A nanobody against antibiotic biosynthesis monooxygenase from Celeribacter

An arginine, with its long hydrocarbon stem and charged tip, stood out on one helix of the target, the antibiotic biosynthesis monooxygenase from Celeribacter. The surrounding site mixed polar and nonpolar residues from helices, loops and a strand. All structures and binding effects described here were computed rather than measured.

Target sequence: MNIQMIETVIFQLAEGATETDLAARAQDLEAYFLTFPGYLGRALYKREDGNWVDQISWADQATMEACDAGFRDHPAAAPYMALVKPESVIMHRTPPIFAKAADLEAA

Starting nanobody (VHH) sequence: QLQLVESGGGLVQAGGSLRLSCTASGSTLHAGWFRQGPGKEREFVAYILDFIGFLYYADSVKGRFTISRDNAKNTLYLQMNSLKSEDTAVYYCAALDRSRDDYYVWGKGTRVTVSS

Structure prediction before any mutation:
Amino acid sequence: MNIQMIETVIFQLAEGATETDLAARAQDLEAYFLTFPGYLGRALYKREDGNWVDQISWADQATMEACDAGFRDHPAAAPYMALVKPESVIMHRTPPIFAKAADLEAA
Amino acid sequence: QLQLVESGGGLVQAGGSLRLSCTASGSTLHAGWFRQGPGKEREFVAYILDFIGFLYYADSVKGRFTISRDNAKNTLYLQMNSLKSEDTAVYYCAALDRSRDDYYVWGKGTRVTVSS
Repeated sequence: MNIQMIETVIFQLAEGATETDLAARAQDLEAYFLTFPGYLGRALYKREDGNWVDQISWADQATMEACDAGFRDHPAAAPYMALVKPESVIMHRTPPIFAKAADLEAA
Repeated sequence: QLQLVESGGGLVQAGGSLRLSCTASGSTLHAGWFRQGPGKEREFVAYILDFIGFLYYADSVKGRFTISRDNAKNTLYLQMNSLKSEDTAVYYCAALDRSRDDYYVWGKGTRVTVSS
């Protein structure tokens, strides 16, 4: 597995949004991400300062950009983004200088 | 350095329309409009989230305001229809500088006054 891009999306929840809803909407959106062969992994977590981080590993920049292009038209996108405070969003998209996934699959 | 200049504000009767423009001196990411009414905190109005092209509107302006962008002109627009007296505010644009992807820049604002 060769990770060539890390995408990190940092945001605050919209007023009234809950962690339970965010997790459920993130799971719904997973079906969309799984349609991209270069989608390699995702973690969604809360930082100590209360900001949320959706971190995504991509095989290449082209796959990441193709995912971006189709995102808003997928039916899971709007419900997920409704939980996000838009003016809080910061996106970082950068190649890693080191990335390894331990082989947890015993066969 | 990225600079943003708003224009198009003015005096308009309730029920009327205005179009605000925000011209950037360079390329921008994530951009939107905020406003501050008399004696109030600055509040979110409308926003475009770049890359995915997602549009956001405050509940108070949904169906009346439309945000758009012309990337060839580095210009963000806010079309304001069916204006109400409570829309009276100084309107600010803000954008993320594409050369500094974690640094927002704000304009100086353009005043909108809605008369009854």

Numbering is sequential along each chain. Each variant was built on, and compared with, the best design so far, called the working design.

With H30N+L96R, the binder was predicted to hold the target far more avidly. The starting design could not be placed reliably, but now binder N30 hydrogen-bonded to the backbone of target V89, while binder R96 bonded to the backbone of target E87 and V89 and lay against I90. Both new side chains carry donors suited to exposed backbone carbonyls, although their contributions were not separated. This variant became the working design.

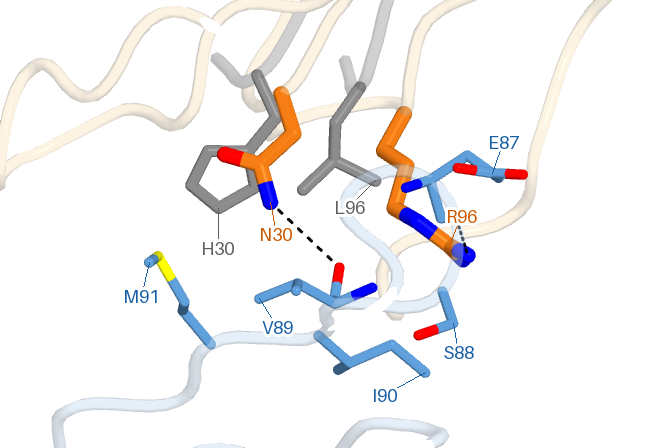
H30N and L96R beside target E87, V89 and I90, with old side chains gray, new ones orange and target residues blue. Only one of the repeated predictions is pictured each time, with dashes for its possible hydrogen bonds; the text counts only contacts that most of the models share.

The changes D50E+F54S+Y104F brought a steep decline in computed binding, and no dependable pose remained. Binder F54 had covered target F71, R72, A77, A78 and M81, whereas binder D50 and Y104 had only grazed target M91 and E87, respectively. Stripping an aromatic ring from a largely nonpolar patch was the likeliest cause, though it was not tested alone.

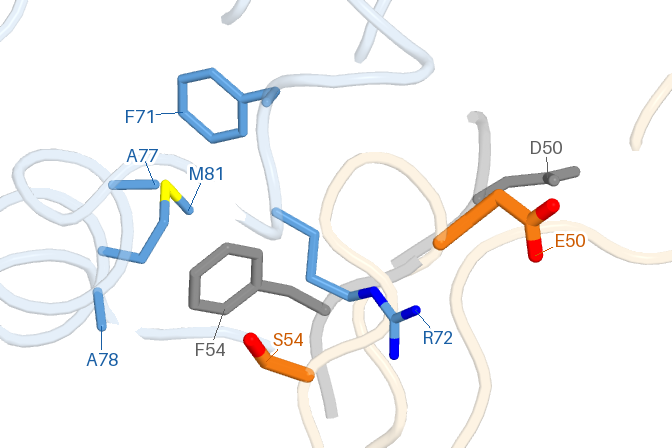
F54S and D50E with target F71, R72, A77, A78 and M81.

Modeling suggested that, upon S99A, the binder retained about the same affinity. Neither serine nor alanine made lasting contact with the target, so the hydroxyl apparently mattered little. The working design kept S99.

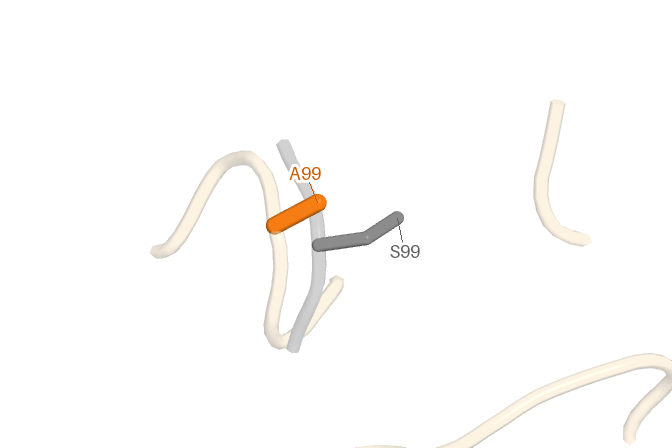
S99A, with no target residue near enough to be drawn.

L55P seemed to hurt predicted binding. Proline rested on target R72, which leucine had only brushed, but binder F44, I52 and F54 lost their respective contacts with target P86, M81 and F71. Proline restricts the backbone and may have shifted its neighbors in this setting. The change was set aside.

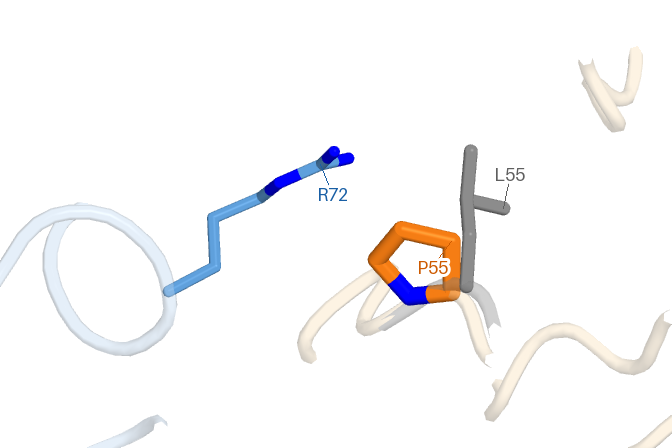
L55P beside target R72.

Y47R+D102W made modeled binding much weaker and left the binder's placement uncertain. Binder Y47 had lain against target P86 and E87, while binder D102 had skimmed target I90. The loss of a tyrosine ring against proline, or the added bulk of tryptophan, could have been responsible.

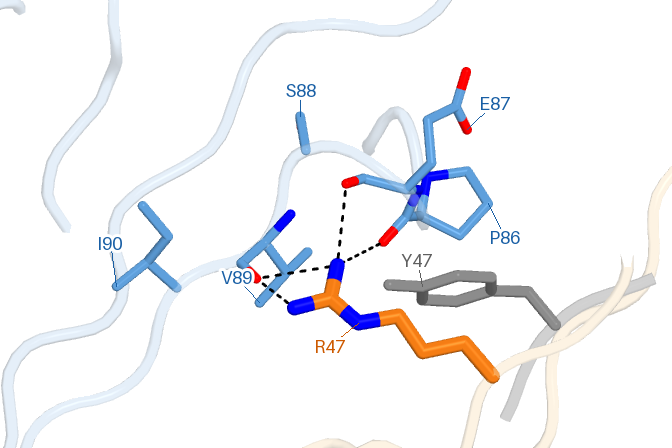
Y47R beside the target stretch from P86 to I90.

Adding L55P+D101P+Y104E was expected to tighten binding. Binder P101 settled on target H92, where aspartate had found no steady partner, and binder P55 again met target R72. Binder E104, like the tyrosine before it, hardly reached target E87. Binder I52 left target M81 and M91, and binder F54 left target F71. Because L55P alone had been unfavorable, the gain probably depended on its companions, plausibly the proline ring against histidine. All three changes were carried forward.

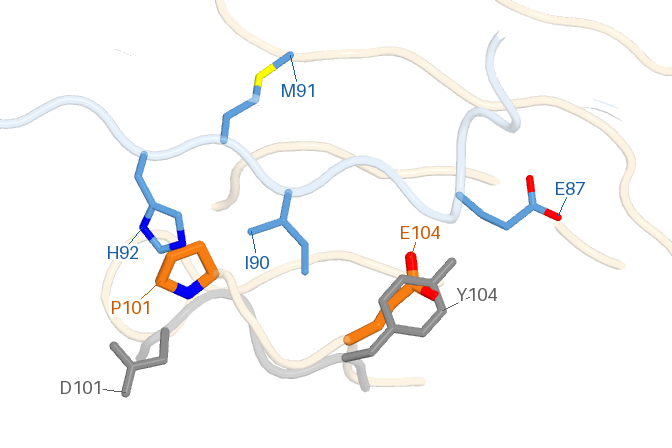
D101P and Y104E with target E87, I90, M91 and H92.

With Y56V+R96Y, the binder was predicted to bind far less avidly, and no credible complex emerged. Binder Y56 had hydrogen-bonded to the backbone of target M81 and nestled against M81 and P86. Valine has no hydroxyl for that bond, and tyrosine at binder position 96 was unlikely to bridge the backbone of target E87 and V89 as arginine had. Either loss may have contributed.

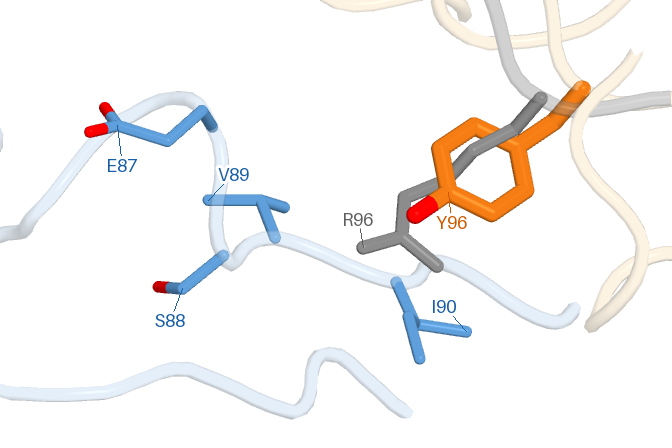
R96Y beside target E87, S88, V89 and I90.

The computed outcome of D50L+P101A was a large decline in binding, again without a reliable pose. Alanine lacked the ring that binder P101 had set against target H92, and leucine replaced an aspartate only marginally in touch with target M91. The effects could not be told apart.

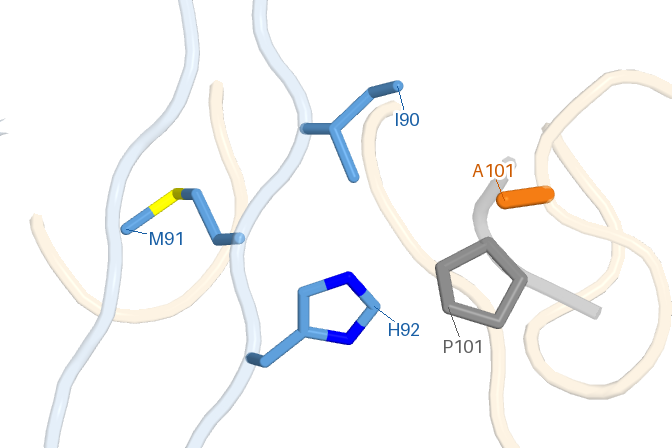
P101A beside target I90, M91 and H92.

Upon R96K, modeling suggested, the binder lost affinity. Lysine kept the hydrogen bond to the backbone of target E87 but gave up the bond to V89 and the contact with I90. Binder F34, L49 and D102 also lost their respective interactions with target E87, M91 and H92. Since the charge was unchanged, arginine's advantage probably lay in its longer reach and broad array of donors.

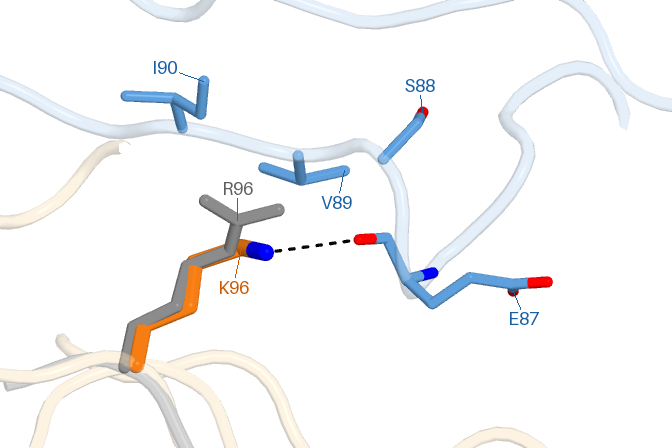
R96K beside target E87, S88, V89 and I90.

D50L+I52L+G53K appeared to hurt predicted binding badly. Binder L50 made no stable contact, binder L52 kept target F71 but exchanged D68 for M81, and binder L49 came away from target M91. Binder K53 preserved the bond from its backbone to target R72, but placing a positive charge near that arginine may have been one of several costs.

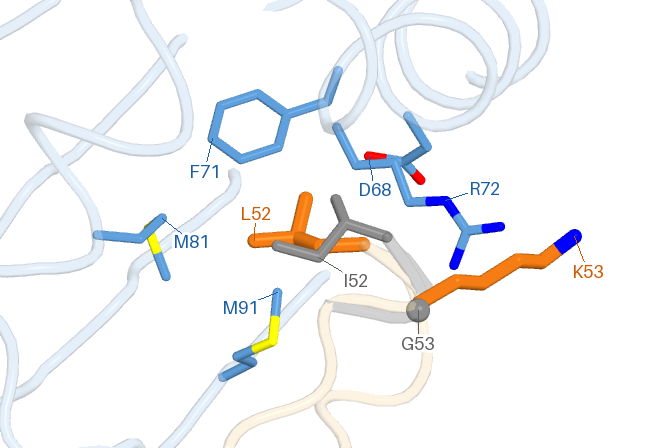
I52L and G53K with target D68, F71, R72, M81 and M91.

F54I made computed binding much weaker. In the working design, phenylalanine lay on target A78 and M81; isoleucine touched F71, R72 and M81 instead. Binder L49 and P55 also parted from target M91 and R72, respectively. Hydrophobicity alone was evidently insufficient, and a flat ring probably fitted this helical surface better than a branched chain.

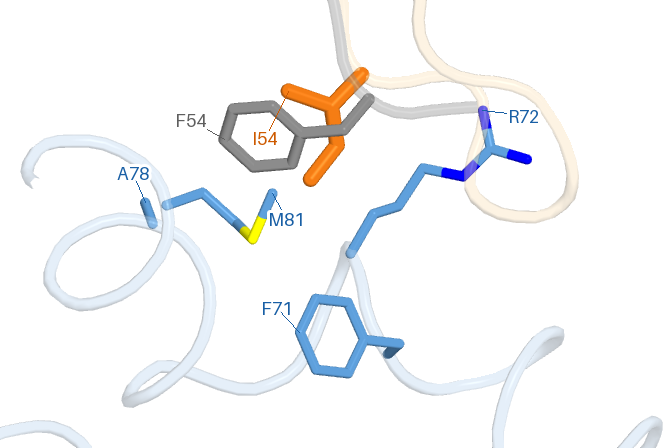
F54I among target F71, R72, A78 and M81.

Adding I52M+P101H was expected to weaken binding greatly. Binder H101 stayed against target H92 and gained hydrogen bonds to it and to the backbone of target M91, while binder F54 picked up target F71 and A77. However, binder M52 kept target F71 without D68, and binder F34, L49 and R96 no longer pressed on target E87, M91 and I90, respectively. The new bonds apparently did not repay the lost packing.

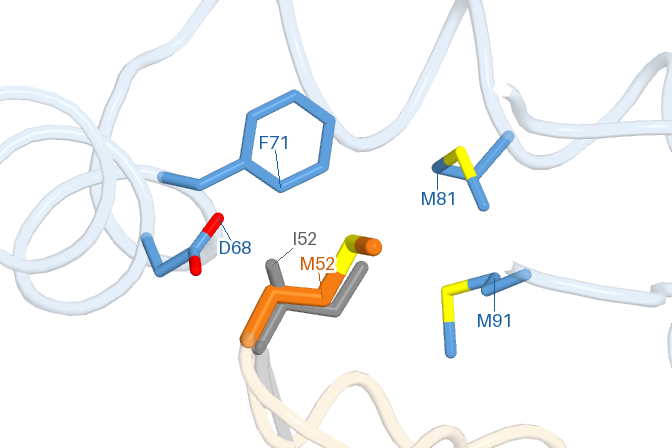
I52M with target D68, F71, M81 and M91.

With I52K+G53E+Y56L, the modeled binder held the target far less avidly. Binder K52 formed salt bridges with target E7 and D68 and lay against F71 and M91, but approached the like charge of target R93. Binder E53 kept its backbone bond to target R72, and binder F54 gained target F71 and A77. Binder L56 still covered target M81 and P86, without tyrosine's hydrogen bond. That loss, charge repulsion and the cost of desolvating lysine may have outweighed the gains.

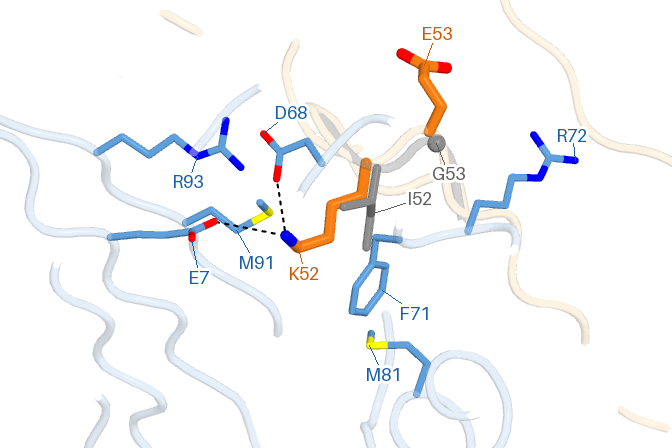
I52K and G53E with target E7, D68, F71, R72 and R93.

The single change G53D brought an improvement in predicted binding. Aspartate preserved the hydrogen bond from the binder backbone to target R72 and added a salt bridge to the same residue. A short acidic side chain presumably complemented the arginine without displacing neighboring contacts. D53 entered the working design.

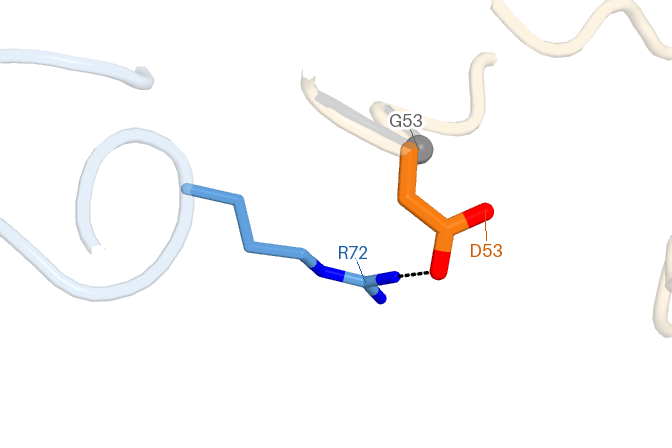
G53D beside target R72.

Modeling suggested that, upon I52V+D53G, the binder lost much of its affinity. The smaller valine reached target F71 but no longer D68, glycine gave up the salt bridge to target R72, and binder F54 slipped off that arginine. Undoing a favorable change likely explained part of the decline; valine's share was unknown.

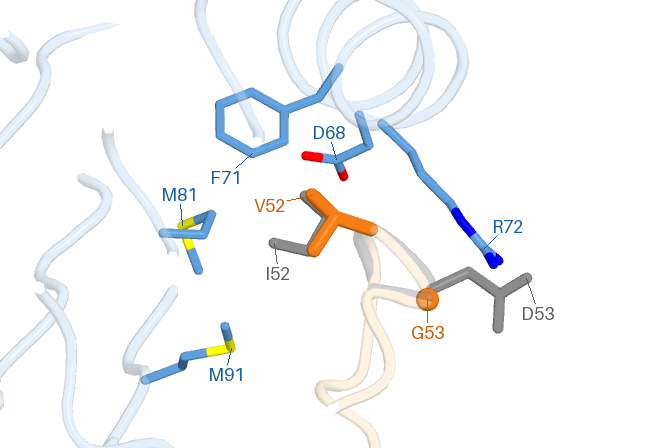
I52V and D53G with target D68, F71 and R72.

L29G seemed to help computed binding and was kept. Neither leucine nor glycine touched the target consistently, so direct contacts did not explain the result. Binder P101 did gain contact with target I90, perhaps because the smaller, more flexible residue let the binder loops settle differently.

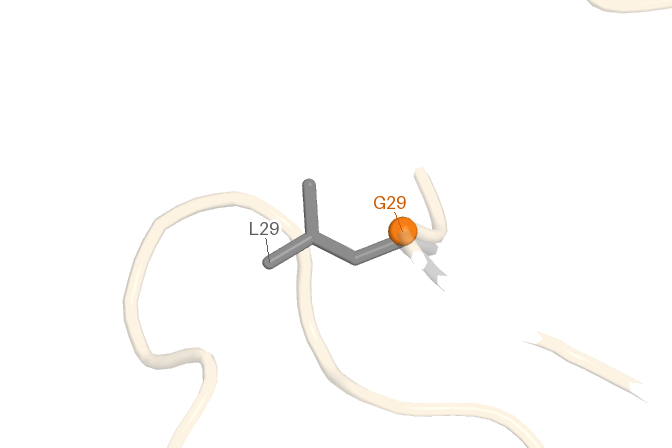
L29G, with no target residue close enough to appear.

Y56A made predicted binding weaker. Alanine still touched target P86 but lost both the packing and the backbone hydrogen bond at target M81, and binder R96 lost its bond to target E87. Tyrosine's ring and hydroxyl probably worked together, and Y56 was retained.

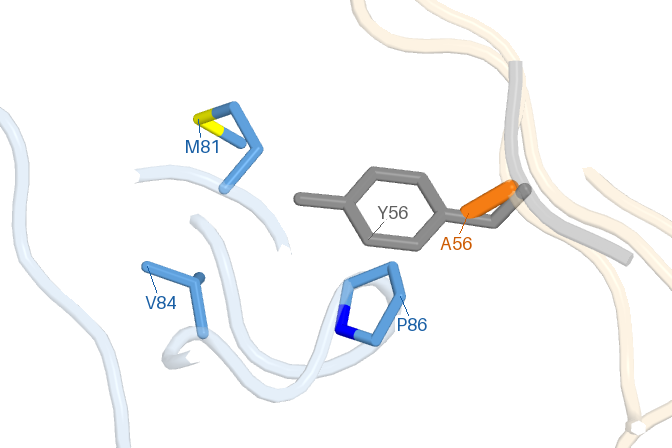
Y56A beside target M81, V84 and P86.

The best design overall carried L29G+H30N+G53D+L55P+L96R+D101P+Y104E. It had a confidently modeled interface and was predicted to bind far better than the start.

Final sequence: QLQLVESGGGLVQAGGSLRLSCTASGSTGNAGWFRQGPGKEREFVAYILDFIDFPYYADSVKGRFTISRDNAKNTLYLQMNSLKSEDTAVYYCAARDRSRPDYEVWGKGTRVTVSS

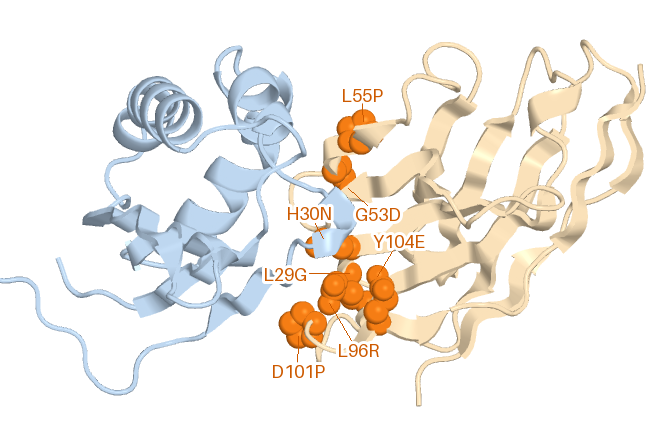
The final complex, with the target pale blue, the binder pale orange and side chains that differ from the start as orange spheres.

The predictions favored a binder that combined hydrogen bonds to the target backbone with closely fitted rings. Binder N30 and R96 supplied bonds along target E87 to V89, and binder Y56 supplied one at target M81. The aromatic binder residues F34, F44 and Y47 gathered around target P86 and E87. Along the target strand from I90 to R93, binder L49, F51 and P101 provided nonpolar surface, while binder D102 bonded to target H92.

On the helical side, the models preferred binder I52 against target D68 and F71, and the ring of binder F54 over target R72, A78 and M81. They also favored aspartate at binder position 53 beside target R72, although the final model showed only its backbone hydrogen bond and no salt bridge. Away from direct contact, glycine was preferred to leucine at binder position 29.

The clearest changes to avoid were lysine for binder R96, isoleucine for F54 and alanine for Y56. Every replacement of binder D50 or I52 also fared poorly, though none was tested alone, and L55P was accepted only in company. In these predictions, neither similar chemistry nor extra polar contacts guaranteed a gain when the surrounding fit was disturbed.